A tyrosine, flanked by acidic side chains, sits in a loop at the heart of this site on an SMI1/KNR4 family protein from Vibrio. An 84-residue minibinder faces it with two helices. All structures and binding effects here are computed, with no experimental measurements behind them.

Target sequence: MEFIDRPVGANQEEIHKLETIFQITLPESMLNWWSVSDGPIVYFGFKELQFFSLSEIYGEDIYGVKHDMPGAMPICLDGNGNICVARIAGGVICGFYVVDSSDLGWEQAKIISCEFLKFVNDSFSPEERLNA

Starting binder: SREEVLEKVEKYFRNFFSMVEYFERHMEKRGGKAQEVTKRNFRADLESLLKNVEELMEENKGDREIYGLLSFLKGMIEFTLANV

In silico complex, binder last:
Amino acid sequence: MEFIDRPVGANQEEIHKLETIFQITLPESMLNWWSVSDGPIVYFGFKELQFFSLSEIYGEDIYGVKHDMPGAMPICLDGNGNICVARIAGGVICGFYVVDSSDLGWEQAKIISCEFLKFVNDSFSPEERLNA
Amino acid sequence: SREEVLEKVEKYFRNFFSMVEYFERHMEKRGGKAQEVTKRNFRADLESLLKNVEELMEENKGDREIYGLLSFLKGMIEFTLANV
């Protein structure tokens, strides 16, 4: 794994603010990830992930996700025209999805994994998952 | 339906302006290799949106209002792409 950009990690106050706004408890794996770096750009071999910062996630309607995909939490861009989002239902994250960043909607989204670390460590790129 | 097409038009406009806002903010914060990654991603997003807009235009050539709105959005996307 290689960091192209590594912002300072999020603190507890920023995490609590996100959890309050989305009315969820984040999985420990996500807490740890954003605590290490708040919105990094990383390479996993040939896979690129451009994570959003917590303040971006709670502070704006990234690409229109909030409006066009109710219940989505934006997670990252793949650098290839796709956006990855978490799906929130009943106060929990129930899955991680990829969708064309220029054609948002749950109908167009494809599930990658139900777990954050499996999503991040997927051997297939988000583009490959969307096009499978 | 015409209503469904107008909802797509609104979605594409919202998407375009959000892409621009994201890009501008990150170009101000980033340098070097991170800027090049940000530019590449923005270009890819705009090109994909342009394709979607053009497809919707072709499907709606007979509706002057819808075609006019999409033509305007296409022009903004093309102008932005030329200046990335």
């Amino acid at each position: 794994m290689e960091f192209i950009d590594r912002p300072v990690g999020a603190n507890q106050e920023e995490i609590h603010k996100l959890e309050t706004i989305f009315q969820i408890t984040l999985p420990e794996s996500m807490l740890n990830w954003w605590s290490v770096s708040d919105g990094p750009i990383v390479y996993f071999g040939f896979k690129e992930l451009q994570f959003f910062s917590l303040s971006e996630i709670y502070g704006e309607d990234i690409y229109g996700v909030k409006h066009d995909m109710p219940g989505a939490m934006p997670i990252c861009l793949d650098g290839n025209g796709n956006i990855c989002v978490a799906r929130i239902a009943g106060g929990v994250i129930c899955g991680f999805y990829v969708v064309d960043s220029s054609d948002l909607g749950w109908e167009q989204a494809k599930i990658i994994s139900c777990e954050f670390l499996k999503f991040v460590n997927d051997s297939f790129s988000p583009e490959e998952r969307l096009n499978a | 339906s015409r209503e469904e097409v107008l909802e797509k038009v609104e979605k594409y406009f919202r998407n375009f302006f959000s892409m621009v806002e994201y890009f501008e903010r990150h170009m101000e914060k980033r340098g070097g290799k991170a800027q090049e990654v940000t530019k590449r991603n923005f270009r890819a997003d705009l090109e994909s949106l342009l394709k979607n807009v053009e497809e919707l235009m072709e499907e709606n050539k007979g509706d002057r209002e819808i075609y006019g709105l999409l033509s305007f959005l296409k022009g903004m996307i093309e102008f932005t792409l030329a200046n990335v």

Each mutant is built on and compared with the reference, the best design so far. Substitutions are always in the binder.

## Mutant 1: positions 14 and 40

Problem: What does p.Arg14Tyr + p.Arg40Lys, one substitution in each helix, do?

Solution: Predicted affinity holds steady. Tyr14 trades arginine's links to target His67 and Asp68 for packing against target Tyr63 and a hydrogen bond to the Asp61 backbone. Lys40 preserves the salt bridge to target Glu48. The reference stays.

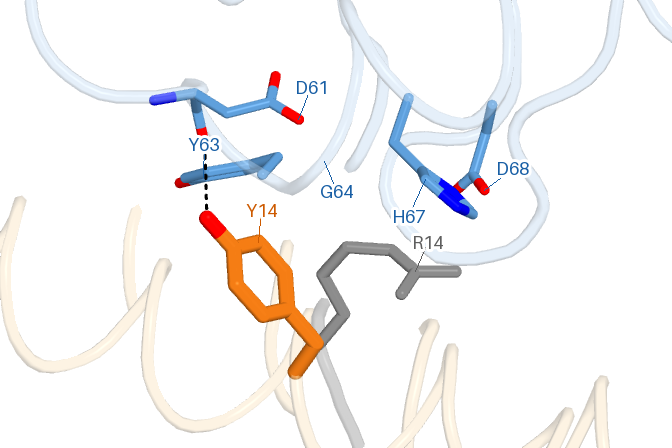
Position 14 in p.Arg14Tyr, old side chain gray and new orange, with target Asp61, Tyr63, His67 and Asp68 in blue. Dashes in these pictures mark polar contacts in a single prediction; some don't hold up in repeat predictions, and the text doesn't count them.

## Mutant 2: position 14

Problem: How does the charge-preserving p.Arg14Lys fare?

Solution: It is expected to reduce affinity. Arg14 hydrogen-bonds to target His67 and pairs with Asp68, whereas lysine finds no lasting partner. Positive charge alone seems insufficient here.

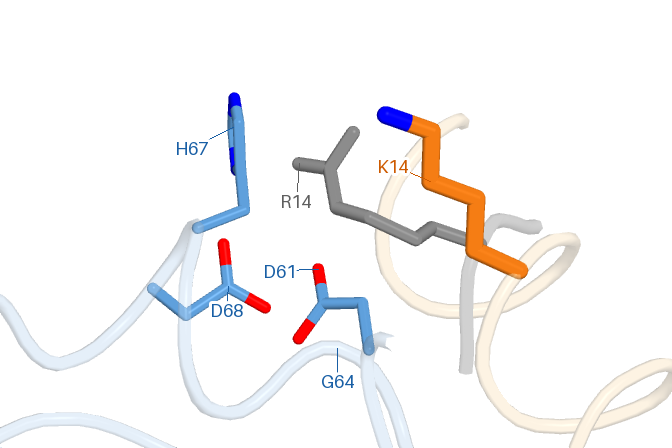
The p.Arg14Lys substitution beside target Gly64, His67 and Asp68.

## Mutant 3: positions 30 and 52

Problem: What follows from p.Arg30Ser + p.Asn52Arg, in the connecting loop and helix 2?

Solution: A large predicted gain makes this the reference. Ser30 gives up contacts with target Asp5 and Ile41. Where Asn52 bonds only to target Ser102, Arg52 adds salt bridges to Asp100 and Asp103. Either substitution could be responsible.

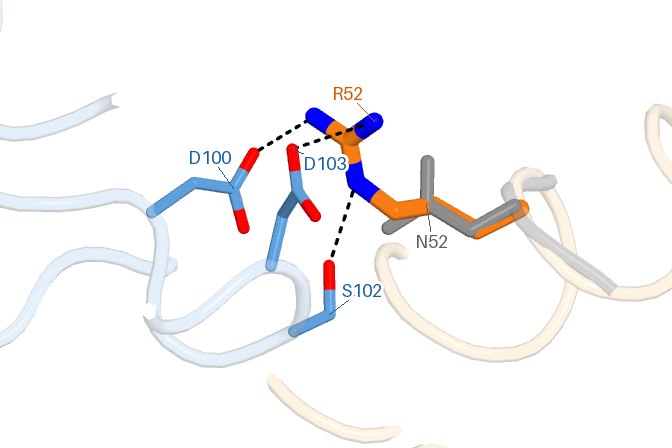
The p.Asn52Arg substitution with target Asp100, Ser102 and Asp103.

## Mutant 4: position 52

Problem: What if p.Arg52Asn reverses one of those substitutions?

Solution: Predicted affinity is essentially unchanged, although the salt bridges give way to hydrogen bonds with target Ser102. That points to Ser30 as the main source of the preceding gain, for reasons its contacts do not reveal. The reference keeps Arg52.

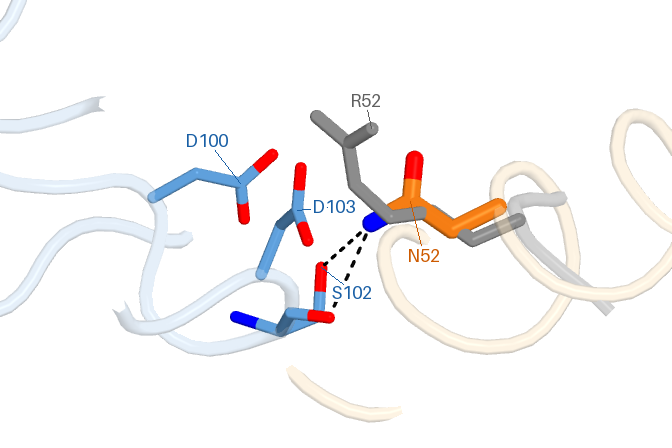
The p.Arg52Asn substitution with target Asp100, Ser102 and Asp103.

## Mutant 5: position 11

Problem: Does p.Lys11Tyr suit helix 1?

Solution: The result is a predicted loss. Tyrosine lies along target residues 102 to 104 but cannot reproduce lysine's salt bridge to Asp103, and binder Arg14 lets go of target His67. On this acidic patch, charge may matter more than extra packing.

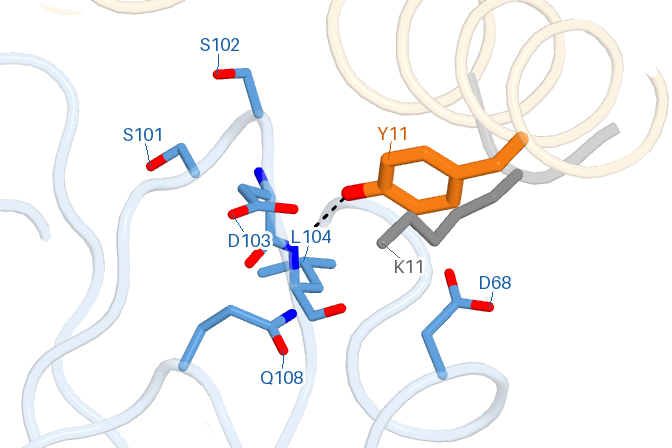
The p.Lys11Tyr substitution near target Asp68, Ser102, Asp103 and Leu104.

## Mutant 6: position 34

Problem: How does helix 2 respond to p.Ala34Tyr?

Solution: The substitution is expected to reduce affinity sharply. Alanine rests against target Asp5, while tyrosine also reaches Ile41 and the Gly39 backbone. These added contacts do not explain the loss, though the ring may be hard to accommodate.

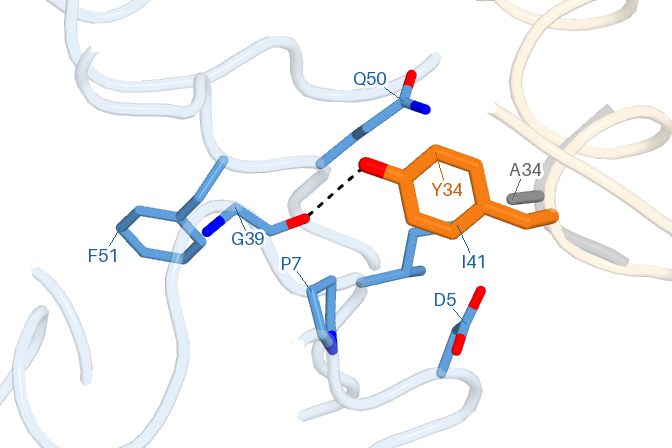
The p.Ala34Tyr substitution near target Asp5, Gly39 and Ile41.

## Mutant 7: positions 12 and 45

Problem: What happens with p.Tyr12Phe + p.Asp45Arg, which alters both helices?

Solution: The predicted loss is large. In the reference, Tyr12 only grazes target Ser102, while Asp45 hydrogen-bonds to target Tyr63 and Ser101. The mutant cannot be placed reliably on the target, so its contacts are unknown.

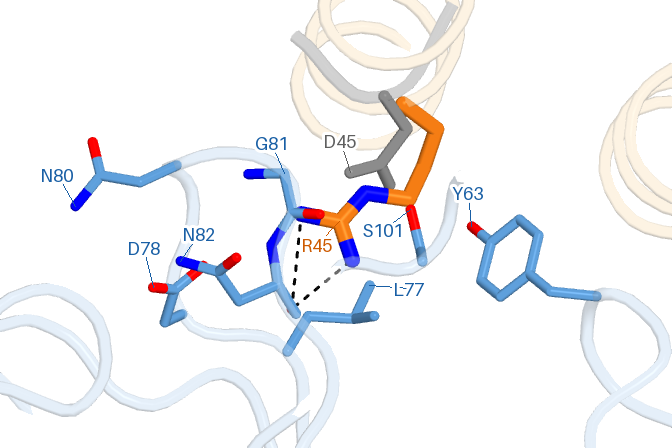
The p.Asp45Arg substitution with target Tyr63, Leu77 and Ser101.

## Mutant 8: positions 19 and 45

Problem: Does a different pairing, p.Met19Phe + p.Asp45Arg, change the picture?

Solution: Again there is a large predicted loss. Phe19, like methionine, touches target Tyr63, but Arg45 abandons aspartate's hydrogen bonds and lies against target Leu77 and Gly81. Arginine, a poor hydrogen-bond acceptor, is the shared suspect, though it is never tested alone.

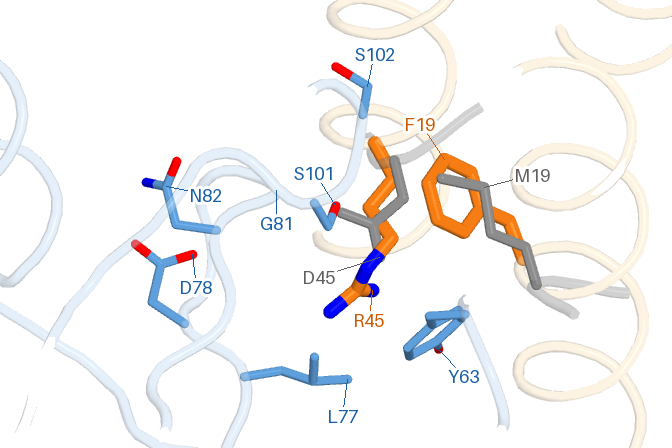
The p.Met19Phe + p.Asp45Arg pair around target Tyr63, Leu77, Gly81 and Ser101.

## Mutant 9: positions 26 and 48

Problem: What comes of p.His26Asn + p.Ser48His, one in each helix?

Solution: The predicted effect is neutral, and the reference stands. Asn26 loses histidine's hydrogen bonds to target Gln50 and Glu56. His48 keeps serine's bond to target Asp100 and swaps Ser102 for the Asn80 and Gly81 backbones. The changes may offset each other, or both may be mild.

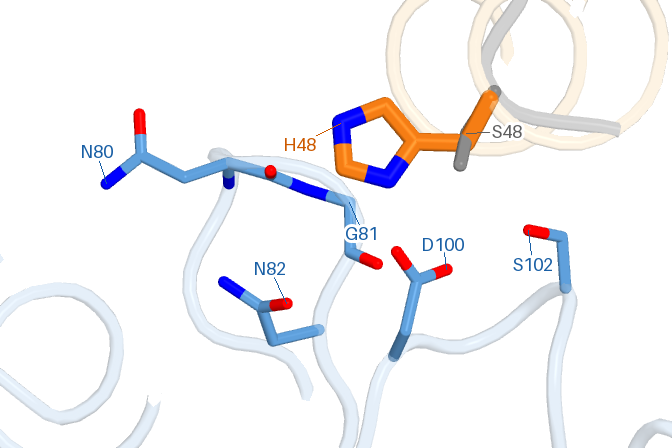
The p.Ser48His substitution beside target Asn80, Gly81 and Asp100.

## Mutant 10: position 15

Problem: What does adding a charge to helix 1 with p.Asn15Arg do?

Solution: It is expected to reduce affinity greatly. Arginine retains asparagine's bonds to the target backbone at Tyr63 and Ser101 and adds a salt bridge to Asp68. However, binder Lys11, Arg14 and Met19 each lose some packing, suggesting that the longer side chain crowds its neighbours.

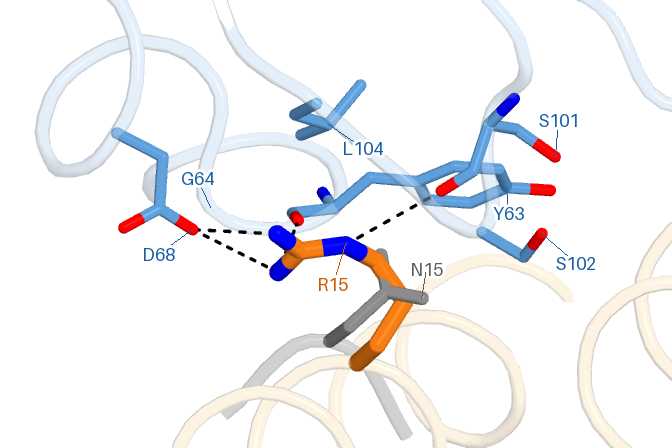
The p.Asn15Arg substitution among target Tyr63, Asp68, Ser101 and Leu104.

## Mutant 11: position 26

Problem: How does p.His26Val fare late in helix 1?

Solution: Computed affinity stays level, leaving the reference in place. Valine scarcely reaches target Gln50 and Glu56, so histidine's hydrogen bonds to them appear dispensable.

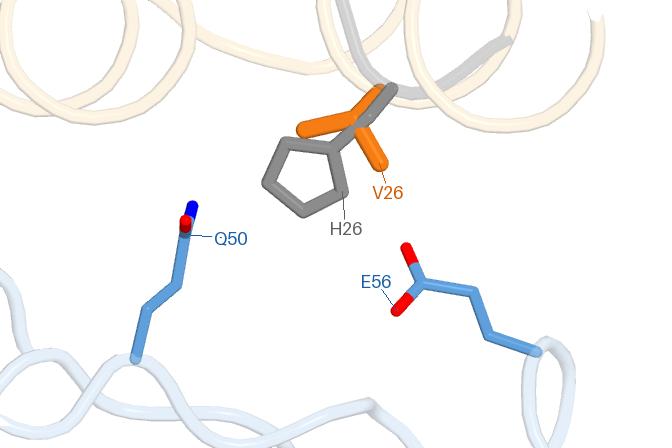
The p.His26Val substitution with target Gln50 and Glu56.

## Mutant 12: positions 49 and 52

Problem: What about a more hydrophobic helix 2, with p.Leu49Phe + p.Arg52Leu?

Solution: This brings a large predicted loss. Phe49 touches target Ser102 as leucine does, Leu52 forfeits the salt bridges, and binder Ser48 loses its bond to target Asp100. Since Asn52 manages without those bridges, their removal is unlikely to be the whole explanation.

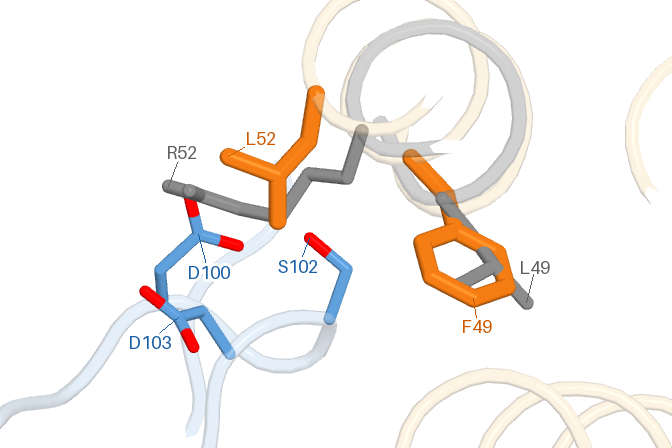
The p.Leu49Phe + p.Arg52Leu pair beside target Asp100, Ser102 and Asp103.

## Mutant 13: position 22

Problem: What happens when p.Tyr22Val removes a ring from helix 1?

Solution: It is expected to enhance affinity and becomes the reference. Tyrosine touches target Phe52, Glu56 and Tyr63, while valine keeps only Tyr63. Meanwhile, binder Ser18 gains a hydrogen bond to that residue's backbone. A smaller side chain may let the helix settle more comfortably.

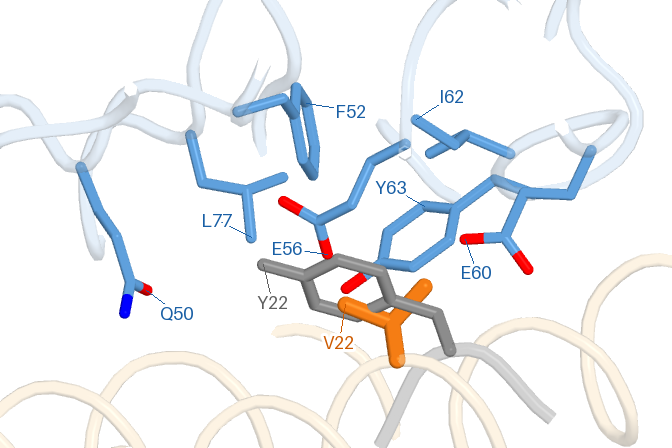
The p.Tyr22Val substitution near target Phe52, Glu56 and Tyr63.

## Mutant 14: positions 30 and 41

Problem: How does p.Ser30Arg + p.Asn41Thr, in the loop and helix 2, compare?

Solution: The pair gives a predicted gain, and both substitutions carry forward. Thr41 keeps asparagine's hydrogen bond to target Gln50 and replaces a bond to the Gly79 backbone with packing against Gln50, Leu77 and Gly79, which may suit its methyl group. Arg30 returns to target Ile41 without its earlier Asp5 salt bridge. Neither substitution can be credited alone.

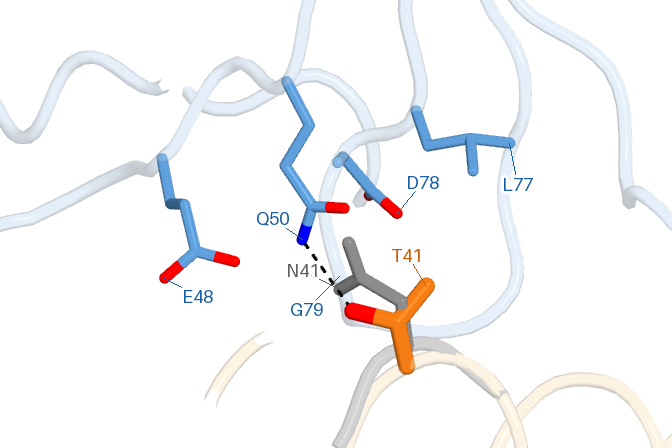
The p.Asn41Thr substitution beside target Gln50, Leu77 and Gly79.

## Mutant 15: positions 14 and 18

Problem: What do two rings in helix 1, p.Arg14His + p.Ser18Phe, bring?

Solution: They bring a predicted loss. His14 holds none of arginine's contacts, including the bridge to target Asp68. Phe18 leans on target Asp61, Tyr63 and Gly64 but lacks serine's hydroxyl for bonding to the backbone. Binder Lys11 and Arg25 also each lose a salt bridge.

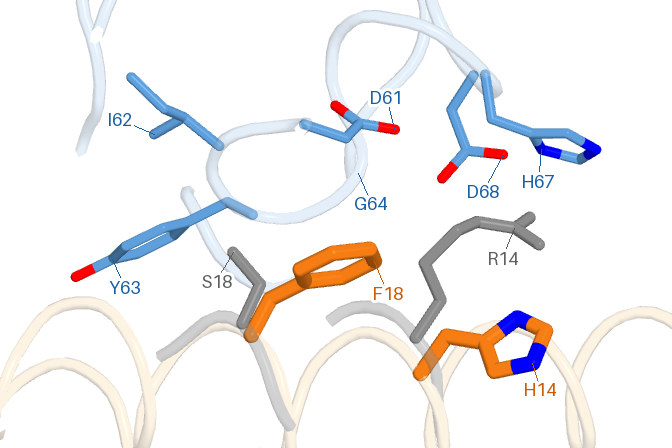
The p.Arg14His + p.Ser18Phe pair near target Asp61, Tyr63, Gly64 and Asp68.

## Mutant 16: positions 49 and 52

Problem: How does helix 2 take p.Leu49Met + p.Arg52Leu?

Solution: No appreciable change is predicted, so the reference remains. Leu52 again swaps salt bridges for packing, and Met49 meets target Ser102 through a backbone hydrogen bond in place of leucine's packing. This hints that rigid Phe49 is the trouble in mutant 12, although the references differ.

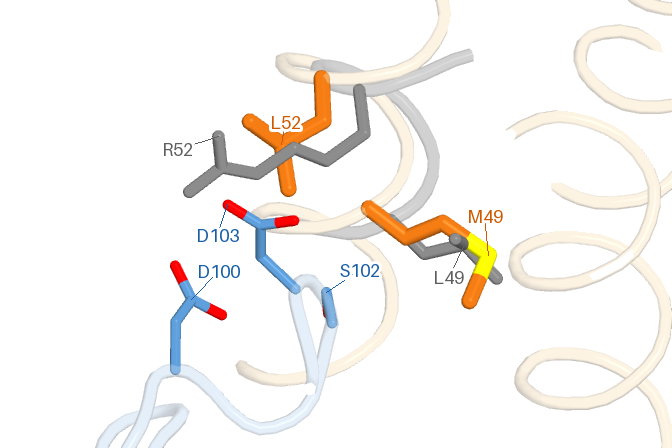
The p.Leu49Met + p.Arg52Leu pair beside target Asp100, Ser102 and Asp103.

## What the predictions favor

Mutant 14 ranks best overall. It differs from the start by p.Tyr22Val + p.Asn41Thr + p.Asn52Arg, with a large predicted gain and a confidently modelled interface.

Final binder: SREEVLEKVEKYFRNFFSMVEVFERHMEKRGGKAQEVTKRTFRADLESLLKRVEELMEENKGDREIYGLLSFLKGMIEFTLANV

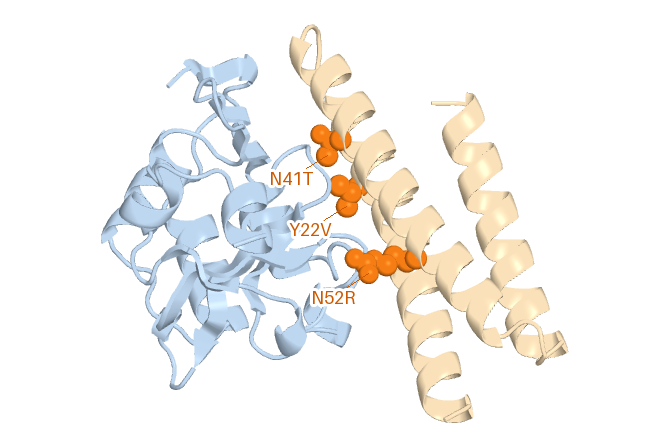
The final complex, target pale blue and binder pale orange, with side chains that differ from the start as orange spheres.

Around target Tyr63 and Ser101, the predictions favor compact hydrogen-bonding partners: binder Asn15, Ser18 and Asp45, supported by packing from Met19 and Val22. Binder Thr41, tested together with Arg30, fits against target Gln50 and Leu77.

Along the acidic rim, they favor binder Lys11 and Arg14, paired with target Asp103 and Asp68, although tyrosine appears workable at position 14. Binder positions 26 and 52 are more forgiving.

The main thing to avoid is extra bulk: arginine at binder position 15, tyrosine at 11 or 34, and probably arginine at 45 and phenylalanine at 49. The predictions favor side chains that preserve the polar network around the target's tyrosine, even when larger ones would touch more of its surface.